The target is a ribosomal protein eL8/eL30/eS12/Gadd45 domain-containing protein from a Candidatus Woesearchaeota archaeon, possibly just one domain of it.

Target sequence: MVAITTVIKDKKKLVFGKAETLRILKEGKLAEVFLTTNLNDKESYKRLAALTDTKVNVIKQTNDELGALCRKPYAISIIGLKK

Starting nanobody, numbered sequentially along the chain: QVQLQESGGGLVQAGGSLRLSCAASGSTSGISIMGWYRQAPGKEREFVAGIFSNGRTNYADSVKGRFTISRDNAKNTVYLQMNSLKPEDTAVYYCAVVVDTSDSDSDSDPGFTIYWGQGTQVTVSS

Predicted complex (target, then binder):
Amino acid sequence: MVAITTVIKDKKKLVFGKAETLRILKEGKLAEVFLTTNLNDKESYKRLAALTDTKVNVIKQTNDELGALCRKPYAISIIGLKK
Amino acid sequence: QVQLQESGGGLVQAGGSLRLSCAASGSTSGISIMGWYRQAPGKEREFVAGIFSNGRTNYADSVKGRFTISRDNAKNTVYLQMNSLKPEDTAVYYCAVVVDTSDSDSDSDPGFTIYWGQGTQVTVSS
Repeated sequence: MVAITTVIKDKKKLVFGKAETLRILKEGKLAEVFLTTNLNDKESYKRLAALTDTKVNVIKQTNDELGALCRKPYAISIIGLKK
Repeated sequence: QVQLQESGGGLVQAGGSLRLSCAASGSTSGISIMGWYRQAPGKEREFVAGIFSNGRTNYADSVKGRFTISRDNAKNTVYLQMNSLKPEDTAVYYCAVVVDTSDSDSDSDPGFTIYWGQGTQVTVSS
């Protein structure tokens, strides 16, 4: 399990937010996706990620906490790490 | 609403080949990814292969070099050519199709739906 605090240090491979992360996930260009603890229906995202050979990590942070960690003025439910 | 019809499963000797097919019908606009999973008795369902609308493919390490996934976008059909089959490939194989549904940013709506086939048995005898 990769710590989210380590992942966010390398910003040039990061994708922020549900819509953009899902778009790139569906292109098969993500190595990993990180799901917040309060994201609904995590199982759907896990199955989608498996079809795209993408590792899934469920983190302890809520969407509000992840947004704060990424220094954004909004909540972030999902982030992705590009290949 | 997408309906999936799988075919091509069966019994085959080790070293043999099978070709699985899965045709999608119904509301097929928005199909982005088609793929295959398998489930052996007493095990969790595992990823086998996926193919994107742009033709890019992904394979589980256990099947690379032996299995080939392909799709016919005009027929909304995905295929799995399985060569050099081994007894450990014995499983029920499930077709999966991902359909994009909406552009909602709500955390309660994932923006896609995954449809599953009923499964087709593949048995590889030694």

Every structure and outcome here is computed rather than measured, and each effect comes from comparing predicted interfaces.

Our first trial is I33V+D105G. The binder's I33, in CDR1, packs against target K26 and L51, while D105, in CDR3, only grazes target K18 and A19. The variant ranks about level with the starting design, which remains the incumbent, our best so far. The valine just brushes target K26, L51 and T52, the glycine finds no steady partner, and binder W116 loses its packing on target R47. Apparently this pose can tolerate a little trimming.

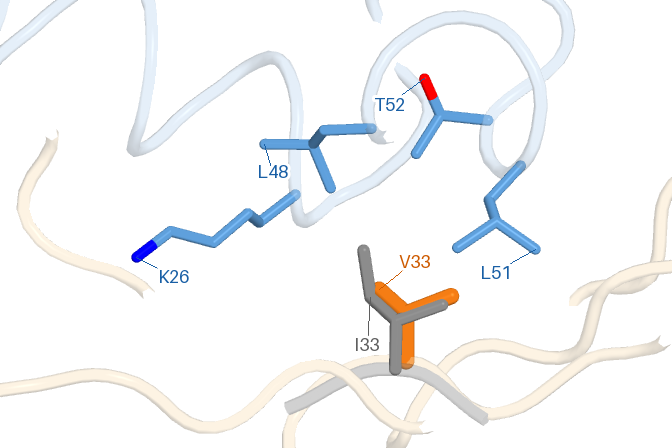
I33V beside target K26, L48, L51 and T52, with the old side chain in gray, the new one in orange and target residues in blue. In every panel, a dashed line is a polar contact in that particular model; the text goes by what most predictions agree on, which may be fewer bonds.

Trial 2 is D100L, in CDR3. The aspartate packs against target K26 and forms a salt bridge with it. With leucine, the design ranks higher and becomes the incumbent. The salt bridge is gone, but the packing on K26 survives, and binder I33 now also rests on target T52. Why would that trade pay? Lysine has a long hydrocarbon stem beneath its charge, and a nonpolar neighbor may suit that stem better than an aspartate, which is costly to shield from water.

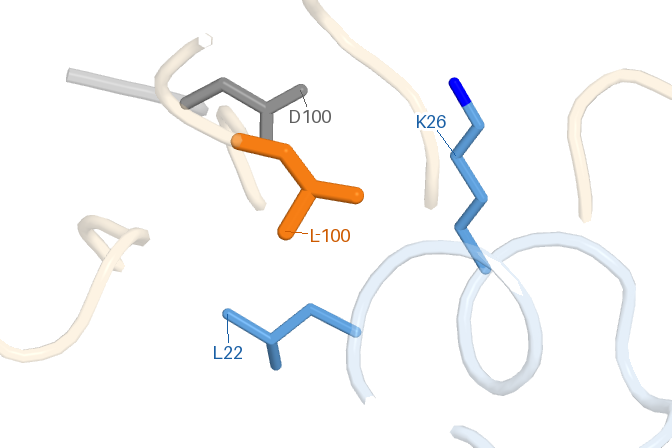
D100L with target L22 and K26.

Trial 3 brings I33K to an isoleucine that now sits against target L51 and T52. This one ranks far lower, and we discard it. No reliable pose emerges, so there are no new contacts to inspect. A reasonable inference is that a long, charged side chain fits badly against this largely nonpolar patch, especially with target K26 nearby.

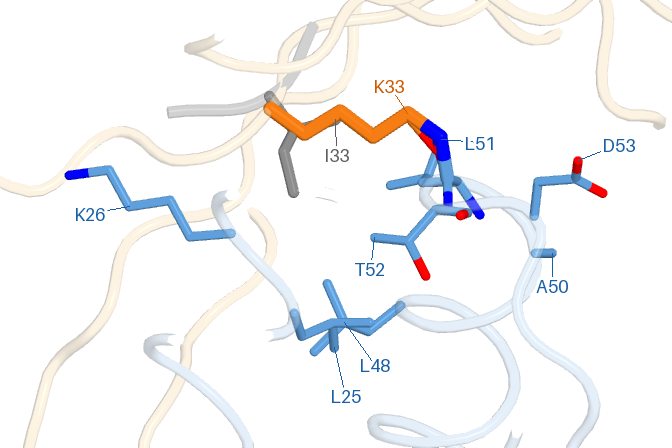
I33K among target L25, K26, L48, A50, L51, T52 and D53.

In trial 4 we have I33M+N58E. Binder I33 again starts on target L51 and T52, and N58, in CDR2, lies against target D53. The pair ranks far below the incumbent, and its placement on the target is uncertain. Methionine may be too long for the site, or glutamate may be repelled by D53. With both changed at once, we cannot say which matters.

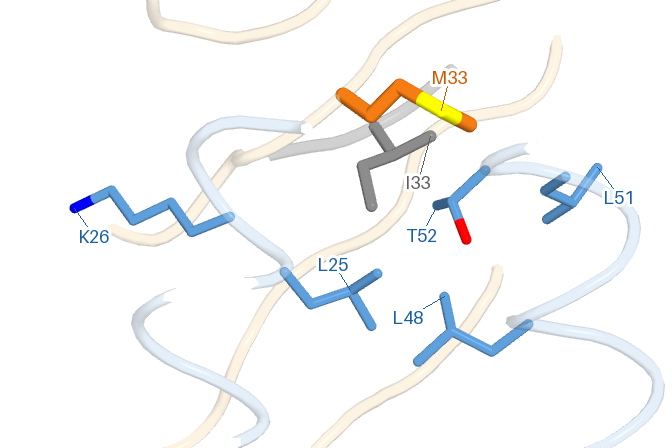
I33M with target L25, K26, L48, L51 and T52.

Trial 5 takes I33V by itself, shortening the side chain that meets target L51 and T52. The ranking is essentially unchanged, so the incumbent stays. Valine keeps both contacts. Taken with the earlier variants, this suggests that a compact, branched, nonpolar residue is enough here, and that isoleucine's extra carbon adds little.

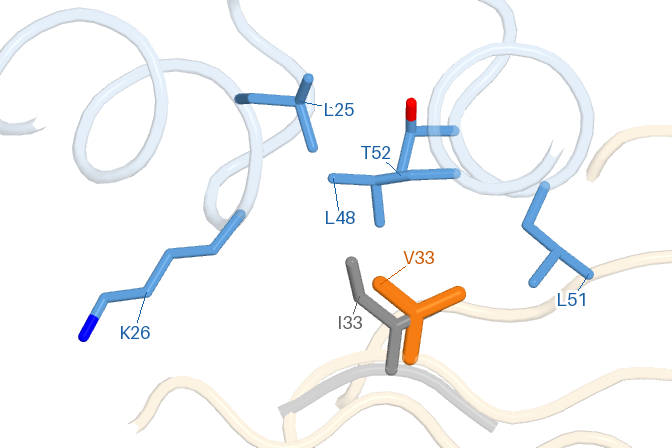
I33V with target L25, K26, L48, L51 and T52.

Trial 6 moves to CDR2 with F52R. The phenylalanine lies across target K26, G28 and T52. Arginine ranks neither higher nor lower, and is not carried forward. It still packs on G28 and T52, gives up K26, and adds a hydrogen bond to the backbone of T52. The new polar contact plausibly makes up for the lost packing.

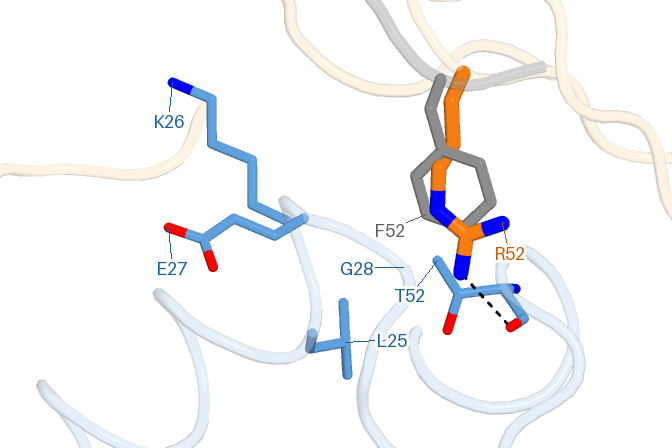
F52R near target L25, K26, E27, G28 and T52.

Trial 7 combines N58R+L100D. Binder N58 touches target D53, and L100 touches target K26. The result ranks lower, and we keep the incumbent. On paper, each substitution offers an opposite charge to its neighbor, yet no convincing pose appears. Restoring the aspartate undoes our earlier gain, which probably explains some of the drop, while the arginine's own effect remains unknown.

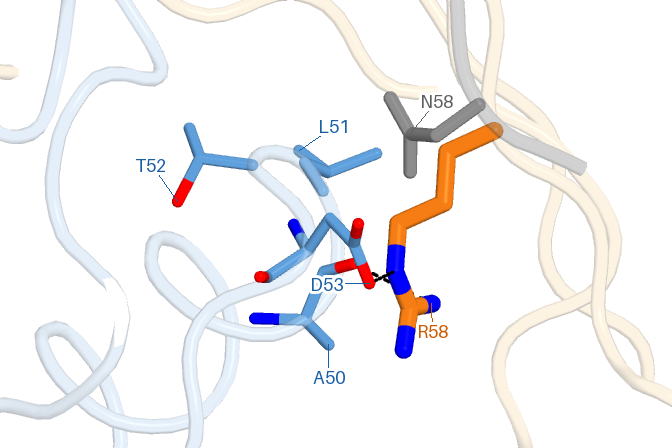
N58R beside target A50, L51, T52 and D53.

Trial 8 is S104G+F112W, both in CDR3. The serine rests on target A19, and the phenylalanine nestles among target L22, S44, Y45 and L48. Together the substitutions rank far lower and are dropped. The binder no longer has a well-defined position. The bigger ring could crowd its site and the glycine could loosen the loop, but this trial cannot separate the two.

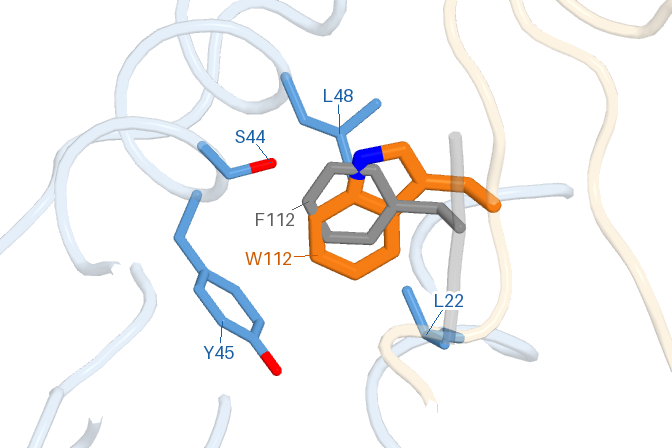
F112W among target L22, S44, Y45 and L48.

Trial 9 is F112W alone, at that same cluster of target L22, S44, Y45 and L48. It ranks lower, so phenylalanine stays. Tryptophan keeps those neighbors and adds a hydrogen bond to S44. Elsewhere, binder D105 bonds to the backbone of target K18, and binder D107 to target N63 and S77. The contacts therefore don't explain the loss, though the larger ring may fit less comfortably. The milder drop also suggests that S104G contributed in the previous trial.

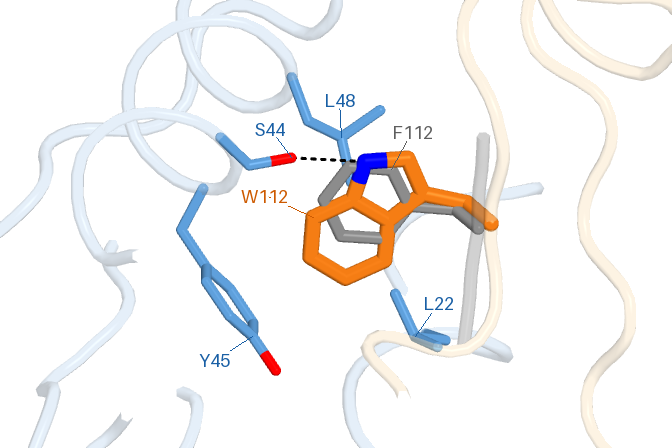
F112W as a single substitution, with target L22, S44, Y45 and L48.

For trial 10, consider R56Y in CDR2, where the arginine hydrogen-bonds to the backbone of target G28. This ranks much the same as the incumbent, which stands. Tyrosine loses that bond and only skims target E27, while binder D105 picks up a hydrogen bond to the backbone of target K18. The arginine's bond seems dispensable.

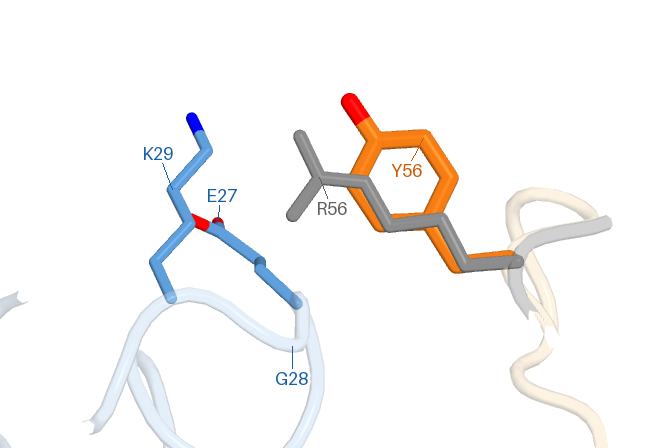
R56Y near target E27, G28 and K29.

Trial 11 pairs G35E+L100I. Binder G35, in CDR1, makes glancing contact with target L51, and L100 packs on target K26. We get a design that ranks far lower, and we set it aside. Its pose is too uncertain to read. Glutamate might force bulk and charge against L51 where there was no side chain at all, though isoleucine's different branching could also be responsible.

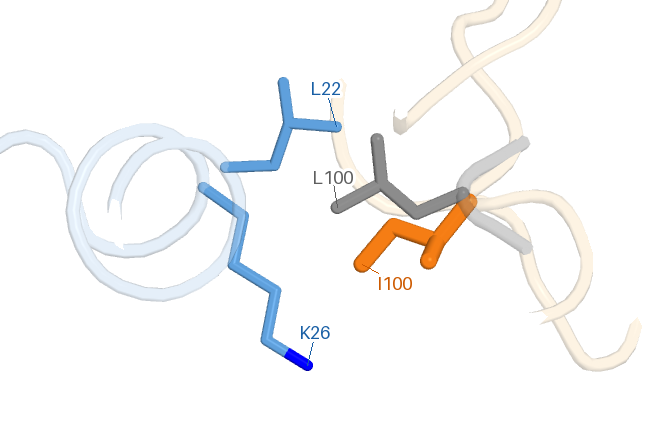
L100I with target L22 and K26, the variant laid onto the earlier design's pose.

Trial 12 is I33V+D109G. The isoleucine contacts target L51 and T52, and D109, in CDR3, hydrogen-bonds through its backbone to target K18. This design ranks higher and takes over as the incumbent, with both substitutions. The new residues preserve those contacts. In addition, binder L100 now reaches target L22, and binder P110 packs on target D41. Since I33V alone made no difference on the same background, D109G is the likelier cause. A backbone bond needs no side chain, and glycine may let the loop settle closer while removing a negative charge from the neighborhood of D41.

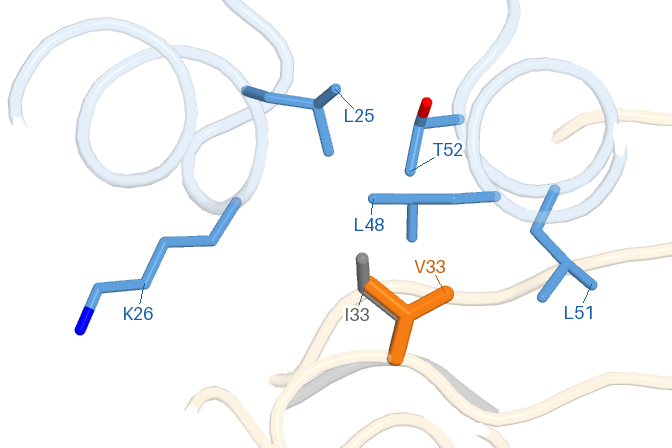
I33V, from I33V+D109G, with target L25, K26, L48, L51 and T52.

Trial 13 changes adjacent CDR3 residues with G111E+F112L. The glycine lightly touches target L22, and the phenylalanine packs against target L22, S44, Y45 and L48. The variant ranks far beneath the incumbent and is rejected. It yields no trustworthy pose. Leucine may underfill the space the ring occupied, glutamate may disturb the loop beside L22, or both may happen.

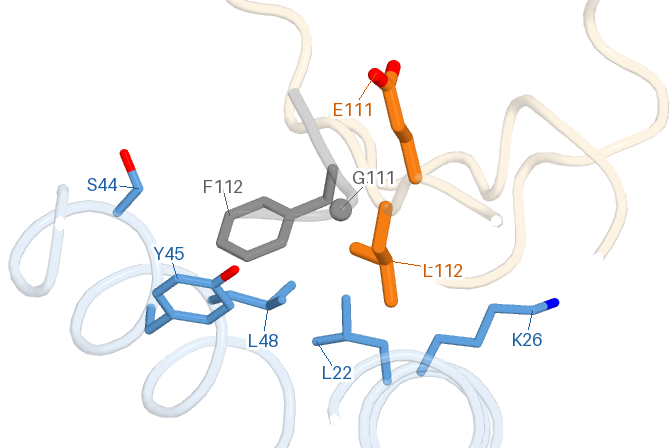
G111E+F112L with target L22, K26, S44, Y45 and L48.

In trial 14 the substitutions are L100M+D105Y. Binder L100 spans target L22 and K26, and D105 lies against target G17. The ranking holds about steady, and neither is adopted. Methionine keeps K26 but loses L22, tyrosine has no consistent contact, and binder P110 comes away from target D41. Those losses cost surprisingly little. The result at least fits the idea that another nonpolar side chain can serve against the stem of K26.

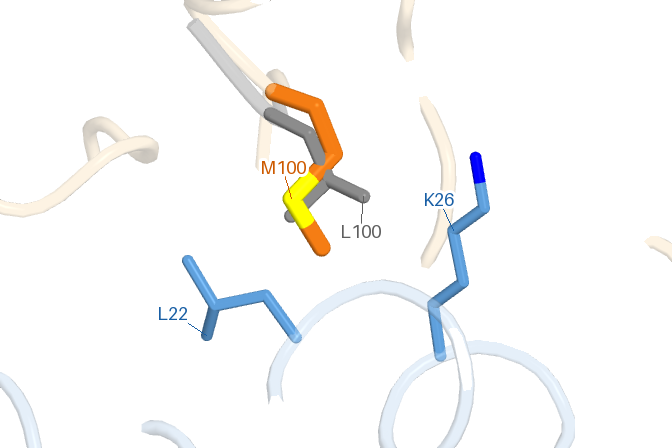
L100M beside target L22 and K26.

Trial 15 is F112W+I114V. Binder F112 sits among target L22, S44, Y45 and L48, and I114, further along CDR3, leans on target R47. Far lower is where this pair ranks, leaving the incumbent in place. No dependable pose comes out. Tryptophan was already unfavorable by itself, and shortening residue 114 may remove support nearby, although the background has also changed since that comparison.

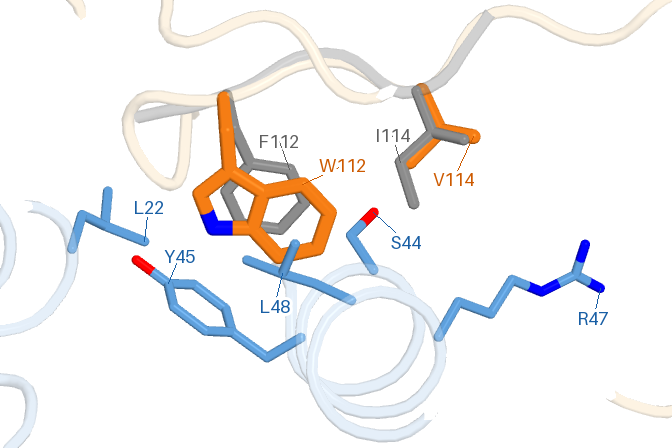
F112W+I114V with target L22, S44, Y45, R47 and L48, the variant laid onto the earlier design's pose.

Trial 16 is R56L+S108G. Binder R56 packs on target G28 and hydrogen-bonds to its backbone, but also sits near the like charge of target K83. S108, in CDR3, has no steady contact. The design ranks far higher, and both substitutions enter the new incumbent.

Leucine only brushes target E27 and G28, whereas the glycine's backbone forms hydrogen bonds with target N40, including one to its backbone. Binder S104 now bonds through its backbone to target K18. Binder D105 does likewise with target N63 and packs on target I76. Glycine may allow a loop shape that serine disfavors, and leucine may relieve repulsion from K83. The new contacts cluster in CDR3, and removing the arginine's charge with R56Y brought no gain earlier, but neither substitution is tested alone, so the credit stays with the pair.

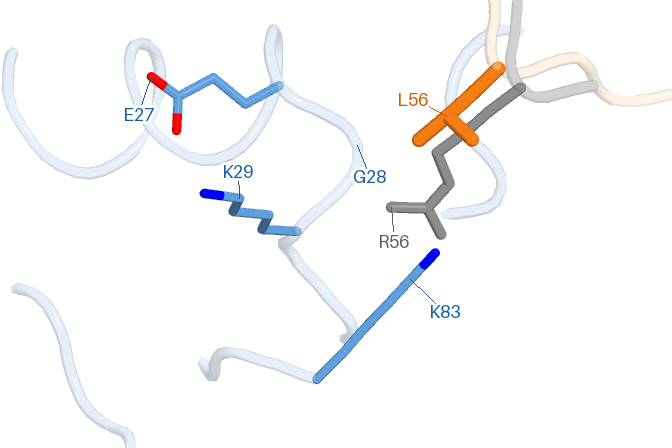
R56L near target E27, G28, K29 and K83.

That design is our overall best. It carries I33V+R56L+D100L+S108G+D109G, ranks far higher than the start, and has a confidently predicted interface.

Final sequence: QVQLQESGGGLVQAGGSLRLSCAASGSTSGISVMGWYRQAPGKEREFVAGIFSNGLTNYADSVKGRFTISRDNAKNTVYLQMNSLKPEDTAVYYCAVVVLTSDSDSDGGPGFTIYWGQGTQVTVSS

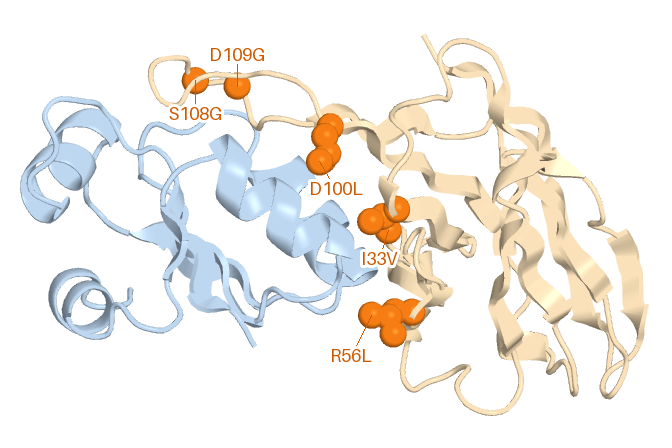
The whole final complex, with the target in pale blue, the binder in pale orange and side chains that differ from the start as orange spheres.

So what does this target want from a binder? The predictions favor nonpolar coverage of its helices. Binder F112 sits among target L22, S44, Y45 and L48, and phenylalanine is preferred to every alternative tried. At binder position 100, leucine against target L22 and K26 beats a salt-bridging aspartate. Position 33 suits valine or isoleucine against target L51 and T52. The binder's framework residues Y37, F47 and W116 extend this coverage over target R47, A50 and L51, though they are never varied.

Around that core, the predictions favor a CDR3 whose backbone can reach target K18, N40 and N63, with glycines at binder positions 108 and 109. In the final model, binder D105 adds hydrogen bonds to target K18 and S77, and binder D107 forms a salt bridge with K18. CDR2 is more forgiving at positions 52 and 56, and leucine at 56 belongs to the best design.

The clearest things to avoid are lysine at binder position 33 and tryptophan at 112. Glutamate at 35 or 111 and either charge at 58 also deserve caution, although each appears only in a pair. On this surface, the predictions favor a good nonpolar fit and a well-placed backbone over simply matching opposite charges.